# Editing an antibody against TusB, loop by loop

The starting design was an antibody Fv that met its target, the gammaproteobacterial sulfurtransferase complex subunit TusB, with both its heavy chain (HC) and light chain (LC).

Target sequence: MPALHLLANPEAARTCLLAASDGDAVLLIGDGVFARRIAGRSGIRFGVLKDDAASRGLEPMAGLEVLTYDGFVEWVANFAKTVTWR

Starting design: VH: EVQLQQSGAELVKPGASVKLSCKASGYTFTISFMHWVKQRPGRGLEWIGRIFIDRGIVKYNLKFKSKATLTVDKPSSTAYMQLSSLTSEDSAVYYCARELHGTDPGYTYWGQGTTLTVSS VL: QAVVTQESALTTSPGETVTLTCRSSTGAVAGYYVINWVQEKPRHLFTGLIGGTSGRYPGVPARFSGSLIGNKAALTITGAQTEDEAIYFCALRYDGLTVFGGGTKLTVL

This is the structural model for those sequences.
Amino acid sequence: MPALHLLANPEAARTCLLAASDGDAVLLIGDGVFARRIAGRSGIRFGVLKDDAASRGLEPMAGLEVLTYDGFVEWVANFAKTVTWR
Amino acid sequence: EVQLQQSGAELVKPGASVKLSCKASGYTFTISFMHWVKQRPGRGLEWIGRIFIDRGIVKYNLKFKSKATLTVDKPSSTAYMQLSSLTSEDSAVYYCARELHGTDPGYTYWGQGTTLTVSS
Amino acid sequence: QAVVTQESALTTSPGETVTLTCRSSTGAVAGYYVINWVQEKPRHLFTGLIGGTSGRYPGVPARFSGSLIGNKAALTITGAQTEDEAIYFCALRYDGLTVFGGGTKLTVL
Repeated sequence: MPALHLLANPEAARTCLLAASDGDAVLLIGDGVFARRIAGRSGIRFGVLKDDAASRGLEPMAGLEVLTYDGFVEWVANFAKTVTWR
Repeated sequence: EVQLQQSGAELVKPGASVKLSCKASGYTFTISFMHWVKQRPGRGLEWIGRIFIDRGIVKYNLKFKSKATLTVDKPSSTAYMQLSSLTSEDSAVYYCARELHGTDPGYTYWGQGTTLTVSS
Repeated sequence: QAVVTQESALTTSPGETVTLTCRSSTGAVAGYYVINWVQEKPRHLFTGLIGGTSGRYPGVPARFSGSLIGNKAALTITGAQTEDEAIYFCALRYDGLTVFGGGTKLTVL
């Protein structure tokens, strides 16, 4: 039941983490990159889409895997389902 | 206890292919990757690529893209690396290493290594 | 492709503090790479020590700590012990691709 959570709304970060289970991943996209301090929960993989952070003038935080669009596609393919948090 | 058991040493001729194995045991899989790493004396470690165990999706170091093929057999919990068109430059010790999650230490558990010797 | 550089060898003594560094040819490490540190002991015994810059694996002695110093990743051993004699590799990961450093041989005399 591993899921990829696409966090597009930083205000949904808390709810996203409450819904996530061990083995899930959270990828910050769009405005969700403003929740970049979310990382640090054991059992969850965290990433950030490079171009979305860069276009908003944000440097990625330690503990977040930086992904290009190719890395994003790989993550989407790796998980059984994708949940978007807007 | 977590263990990664690799196949035994190989002595092969140039131009041949070889398939190395890495059997995982002692844990319940979650979303994880298996990495393959090459070590030659005095040359440090070279990352070959990784395979996502659940889906069999591979990412390669471009240097190894036409040399190595990574696969997995999920029922046997075994990862494989095939090396093709062998030359003396392929003589090395090859490791598998497990990665569970991005916030874990990563590369925490390694196999014991498989020595490959490509004879002239 | 990035070249990851580490000191080739360092010598320390029991009880001393030693810092190993890891730099990327592409520039600053902070906020760009996921950083791991791995220890190799004799007979190809590899163990992960640090991930995510400073995250110590449970069971790794507290004398090992990871940090960022300027543009580099750093592994510090506070109060080195004779069993810490080993080769230490850093690994820098970006977009799922990993580059290992050349390794630092630490001698503890």

Everything said here about binding comes from computed structures, not from measurements. Numbering is sequential along each chain. Binder residues are marked HC or LC, and unmarked residues belong to TusB.

The HC lay against the helix carrying E74, A77 and N78. HC R50 and HC K59 formed salt bridges with E74, while HC E99 paired with R45 on a strand. LC CDR3 ran along residues 65 to 68, where LC R93 paired with E65 and LC D95 made hydrogen bonds. Each mutant was compared with its parent, the best design up to that point.

## The two CDR3 loops

The first mutant combined HC T103→G with LC Y94→H, and its predicted affinity was much lower. HC T103 had only grazed the loop around G43, whereas LC Y94 had hydrogen-bonded to K50 and rested against V66. The shorter histidine may have been unable to do both, but the mutant could not be placed reliably on the target, so the cause stayed uncertain.

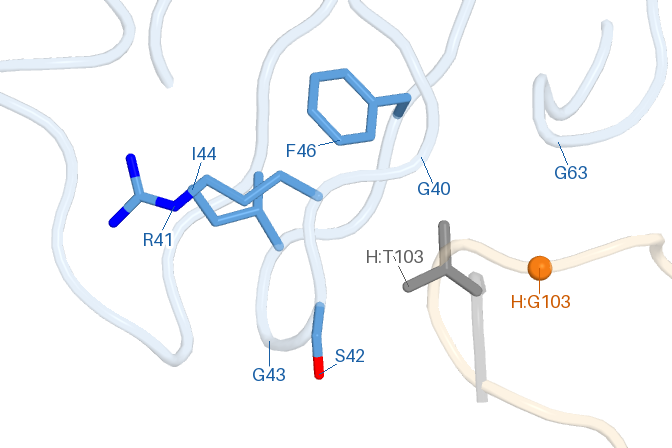
HC T103→G near S42, G43 and I44, with the old side chain in gray, the new one in orange and target residues in blue. Each close-up shows one of several predicted models, with close polar atoms joined by dashes; the text follows the consensus of the predictions, so the two can differ.

HC G102→S with LC D95→G also sharply lowered predicted affinity. HC G102 had been in faint contact with R45. LC D95 had hydrogen-bonded to V66, T68 and G71, and glycine removed its side chain while loosening the backbone. That could explain the lack of a dependable binding mode, though the serine might have been responsible too.

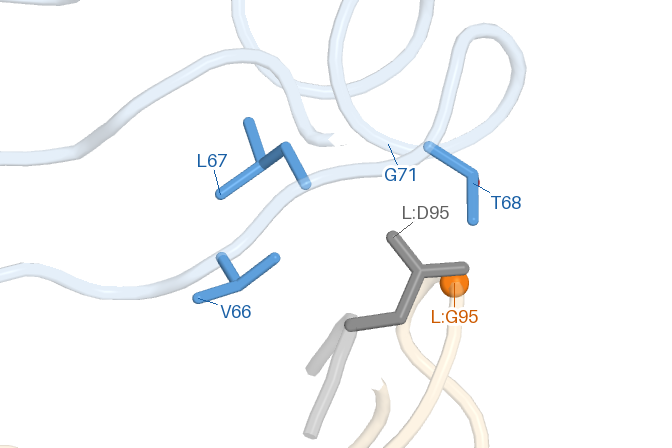
LC D95→G beside V66, L67, T68 and G71.

With LC T53→I and LC Y94→W, predicted affinity was lower. LC T53, in CDR2, had just brushed A62. Tryptophan is bulkier than tyrosine and lacks its hydroxyl, so it may have fitted poorly between K50 and V66, but the model was too uncertain to show this.

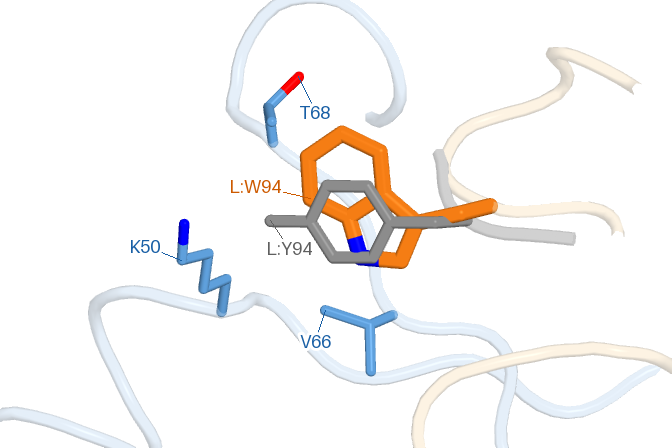
LC Y94→W with K50, V66 and T68.

## HC CDR3 beside R45

Pairing HC H101→I with HC T103→G gave higher predicted affinity. The antibody shifted on the target. HC H101 had leaned on G23, whereas the isoleucine settled against P2 and F79 and bonded to R45 through its backbone. HC G103 replaced the threonine's glancing contacts with backbone hydrogen bonds to G23, D24 and R45, and HC D104 gained one to the G43 backbone.

A hydrophobic side chain suits proline and phenylalanine, and glycine probably let the main chain approach closely. The same glycine had been in the first mutant, so its effect evidently depended on the accompanying edit. This pair became the parent.

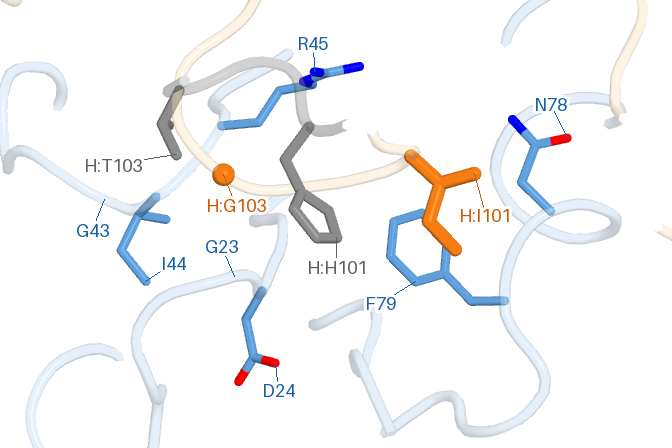
HC T103→G and HC H101→I near G23, D24, R45 and F79, with the old binder laid onto the new pose.

Predicted affinity fell steeply with HC G103→Y and HC D104→S. The tyrosine kept none of the glycine's bonds and found no lasting partner. As the antibody moved, the serine bonded to the backbone of G63 instead of G43, and HC L100 let go of R45. A large ring probably could not fit where the glycine had sat.

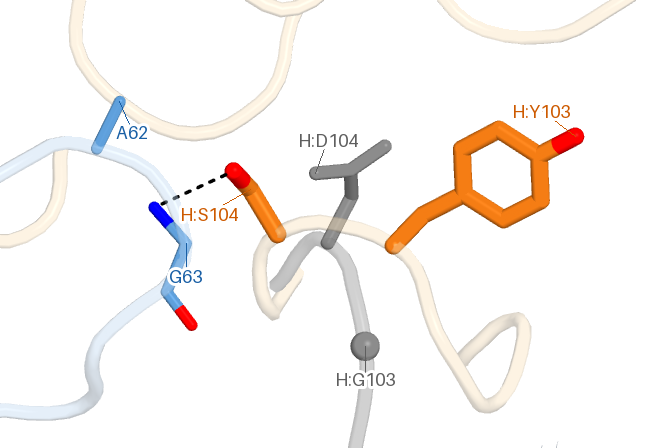
HC D104→S and HC G103→Y with A62 and G63, the old binder laid onto the new pose.

HC R55→N plus HC G103→N likewise left predicted affinity far lower. HC R55, in CDR2, had touched A77 and bonded to its backbone, but the shorter asparagine merely skimmed N78. HC N103 made no stable contact, the pose changed, and HC L100 and HC I101 lost their backbone bonds to R45. Even a modest side chain at HC 103 seemed enough to dislodge the loop.

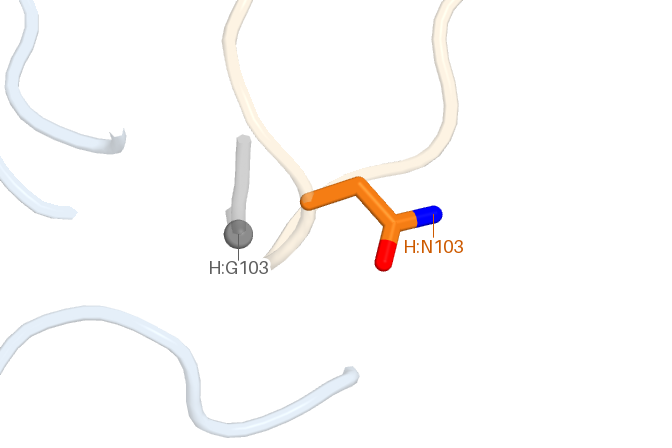
HC G103→N, with the old binder laid onto the new pose and no target residue close enough to draw.

## CDR1 and CDR2 around the rim

HC I31→N and LC V34→T, one edit in each CDR1, together raised predicted affinity. Both positions kept their partners, P2 and E65 respectively. Elsewhere, HC P105 came to rest against R45, and HC G103 now bonded to that residue's backbone. More polar side chains may have suited these spots, especially beside the charged E65, but the contacts did not clearly explain the gain. Both edits were carried forward.

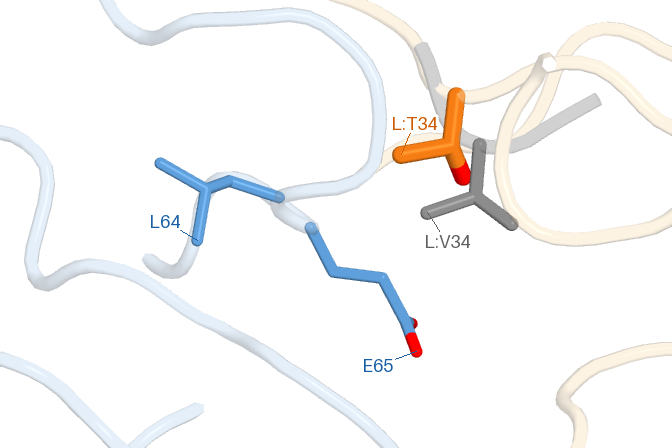
LC V34→T next to L64 and E65.

The mutant with HC Y107→I and LC G52→D had higher predicted affinity. HC 107, in CDR3, had no persistent target contact before or after. LC G52 had hardly reached G63, while the aspartate sat against it and formed a hydrogen bond between their backbones. LC A30 also met P60, although LC Y94 lost its bond to K50 and HC I101 left P2. The new bond did not use the aspartate's charge, so a better-seated LC CDR2 was a plausible explanation, with the share of each edit unknown. This became the parent.

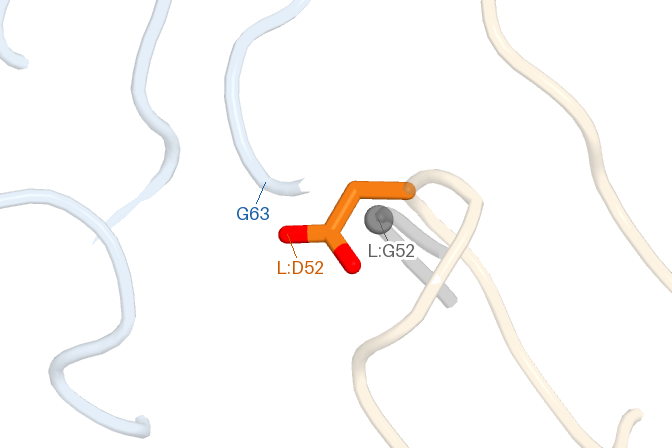
LC G52→D beside G63.

Combining HC I53→P with HC D104→S made predicted affinity much lower. HC 53 stayed off the target, though proline could have distorted its CDR2 loop. The serine only grazed G43, where the aspartate had made a hydrogen bond. LC Y94 recovered K50, but the LC contact with P60 and the bond to G63 disappeared. As in the earlier mutant containing it, HC S104 did not hold G43.

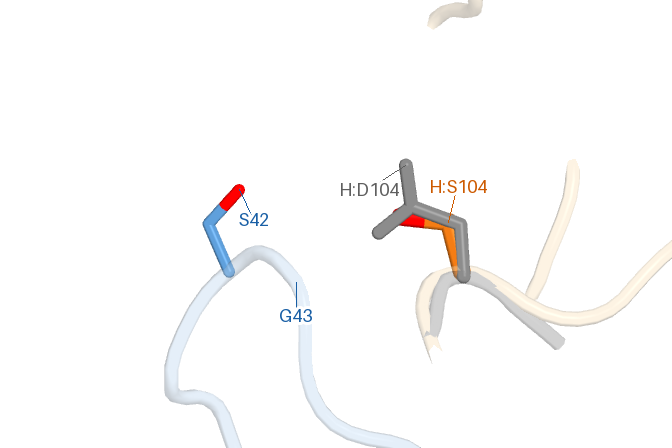
HC D104→S near S42 and G43.

## Polar contacts at E74, T68 and R45

A large drop in predicted affinity followed HC R50→V and LC D95→L. The arginine had formed a salt bridge with E74, and the aspartate had bonded to both the side chain and backbone of T68. Hydrocarbon side chains can supply neither interaction, which may be why no reliable complex emerged.

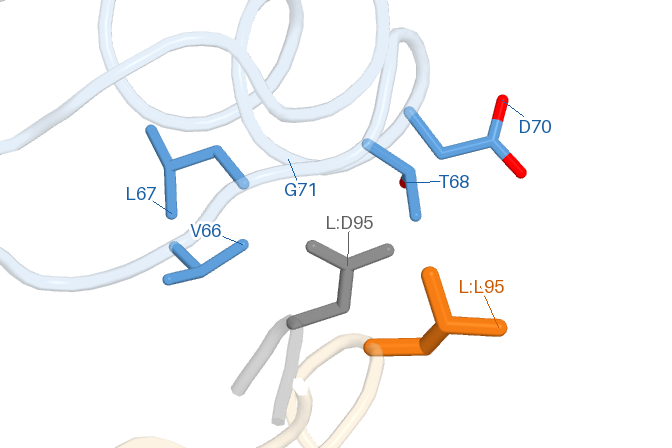
LC D95→L laid onto the parent's pose, near V66, L67, T68, D70 and G71.

For HC G103→P with LC S54→E, predicted affinity was far below the parent's. LC S54 had only lightly touched A62 and G63, while HC G103 had bonded to the backbones of G23, D24 and R45. The mutant's placement was uncertain, but proline's rigid ring and missing amide hydrogen seemed ill suited to that role.

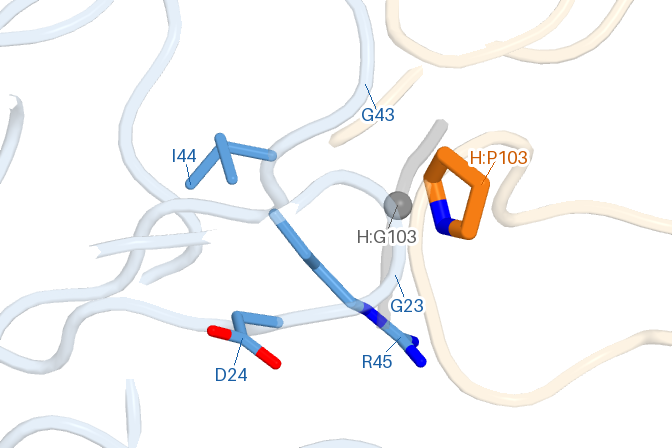
HC G103→P with G23, D24, G43, I44 and R45.

LC G31→A and LC D95→H lowered predicted affinity substantially. The alanine lost the glycine's faint contacts with K50, P60 and V66. The histidine still hydrogen-bonded to T68 and also touched D70, but the bond to the T68 backbone was gone. Aspartate's compact carboxylate may have mattered, though the change in LC CDR1 could also have contributed.

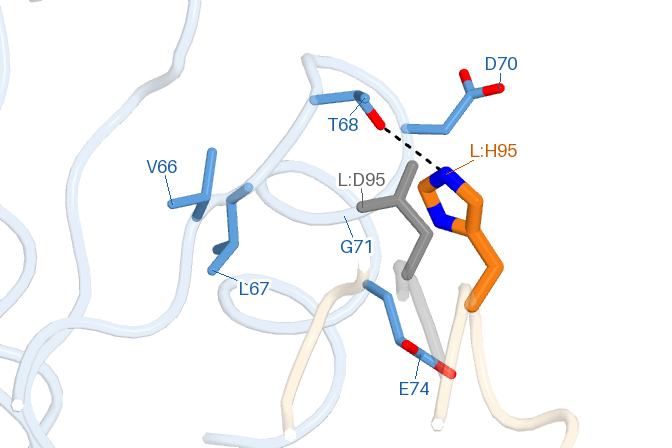
LC D95→H near T68, D70 and G71.

Predicted affinity was lower with HC F33→Y and HC P105→E. The phenylalanine had made only slight contact with R45 and N78, and the tyrosine added hydrogen bonds to E74 and N78. The glutamate stayed against R45, as the proline had, but brought a negative charge near E65. LC R93 lost its salt bridge to E65, and LC T34 lost contact with it. Repulsion may have outweighed the new bonds.

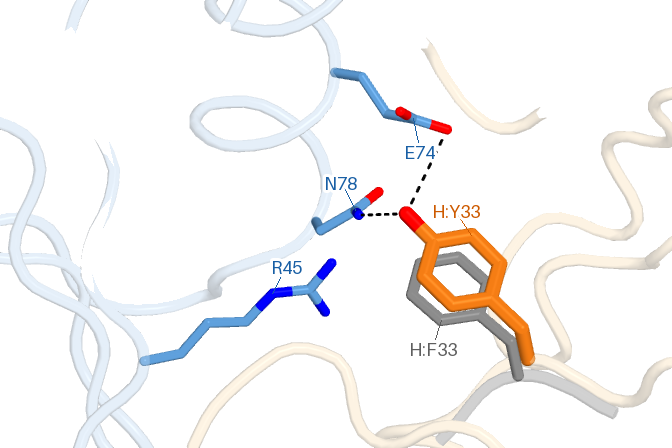
HC F33→Y with R45, E74 and N78.

## HC CDR3 and the neighbouring LC loops

Editing adjacent glycines, HC G102→S and HC G103→N, sent predicted affinity far lower. HC G102 had sat in light contact with G23, D24, A25, R45 and F79, next to the backbone bonds of HC G103. No trustworthy pose was found, perhaps because this turn had no room for side chains.

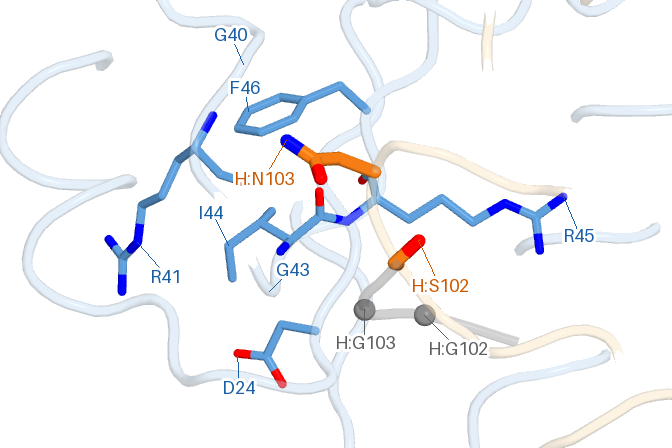
HC G103→N and HC G102→S laid onto the parent's pose, near D24, G43, I44 and R45.

HC L100→F with LC R93→N produced much lower predicted affinity. The phenylalanine kept the leucine's backbone bond to R45 and added contacts with P2 and G23. The asparagine, however, lost the arginine's salt bridge with E65, and LC contacts with P60, A62 and G63 went too. LC R93 had apparently been useful despite lying near the positive R45, although the larger HC ring might also have displaced the LC.

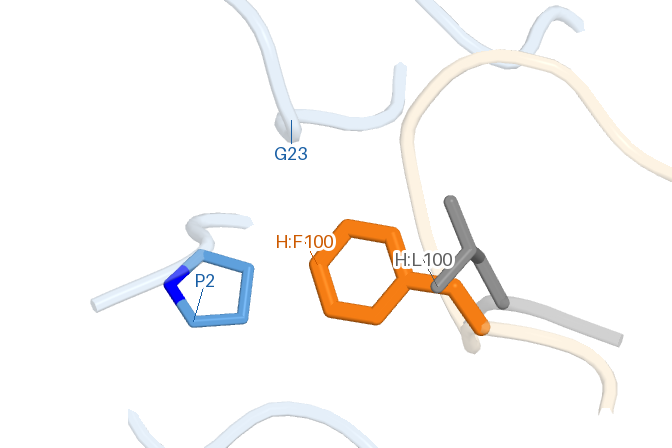
HC L100→F beside P2 and G23.

With HC G102→Y and LC G31→D, predicted affinity again dropped sharply. Each glycine had lain lightly against the target, the HC one near G23 and R45, the LC one near K50, P60 and V66. Added bulk may have crowded either site, but there was no credible pose to check.

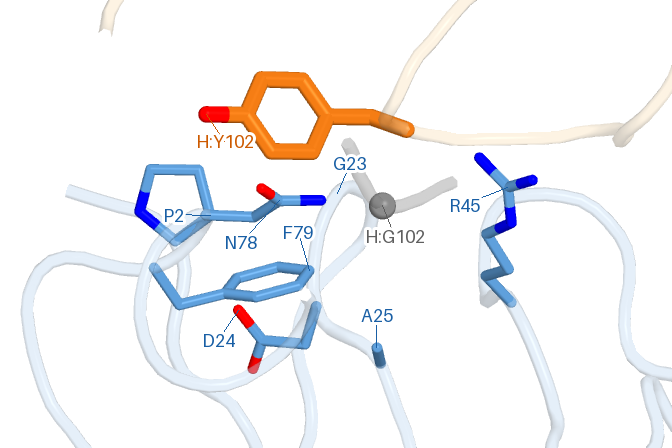
HC G102→Y among P2, G23, D24, A25, R45 and F79.

## What TusB wants from a binder

The best design carried HC I31→N, HC H101→I, HC T103→G, HC Y107→I, LC V34→T and LC G52→D. Its predicted affinity was much higher than that of the starting design, and its interface was modelled with confidence.

Final design: VH: EVQLQQSGAELVKPGASVKLSCKASGYTFTNSFMHWVKQRPGRGLEWIGRIFIDRGIVKYNLKFKSKATLTVDKPSSTAYMQLSSLTSEDSAVYYCARELIGGDPGITYWGQGTTLTVSS VL: QAVVTQESALTTSPGETVTLTCRSSTGAVAGYYTINWVQEKPRHLFTGLIGDTSGRYPGVPARFSGSLIGNKAALTITGAQTEDEAIYFCALRYDGLTVFGGGTKLTVL

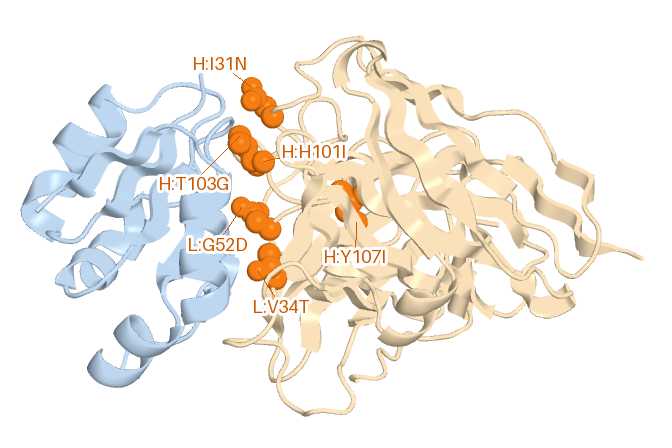
The whole final complex, with TusB in pale blue, the binder in pale orange and side chains that differ from the start as orange spheres.

Because edits came in pairs, the preferences at single positions remained inferences. The predictions favored an HC CDR3 that brought its backbone close to G23, D24 and R45, with glycines at HC 102 and HC 103. Around them sat a hydrophobic HC I101 against N78 and F79, HC D104 bonding to G43, and an uncharged HC P105 against R45.

They also favored keeping opposite charges paired: HC E99 with R45, HC R50 and HC K59 with E74, and LC R93 with E65. The LC did best with aspartate at LC 95 for T68, tyrosine at LC 94, glycine at LC 31, and LC D52 seated against G63.

The predictions argued against adding side chains at those glycines, placing an acid near E65, or giving up salt bridges and backbone hydrogen bonds for new contacts elsewhere.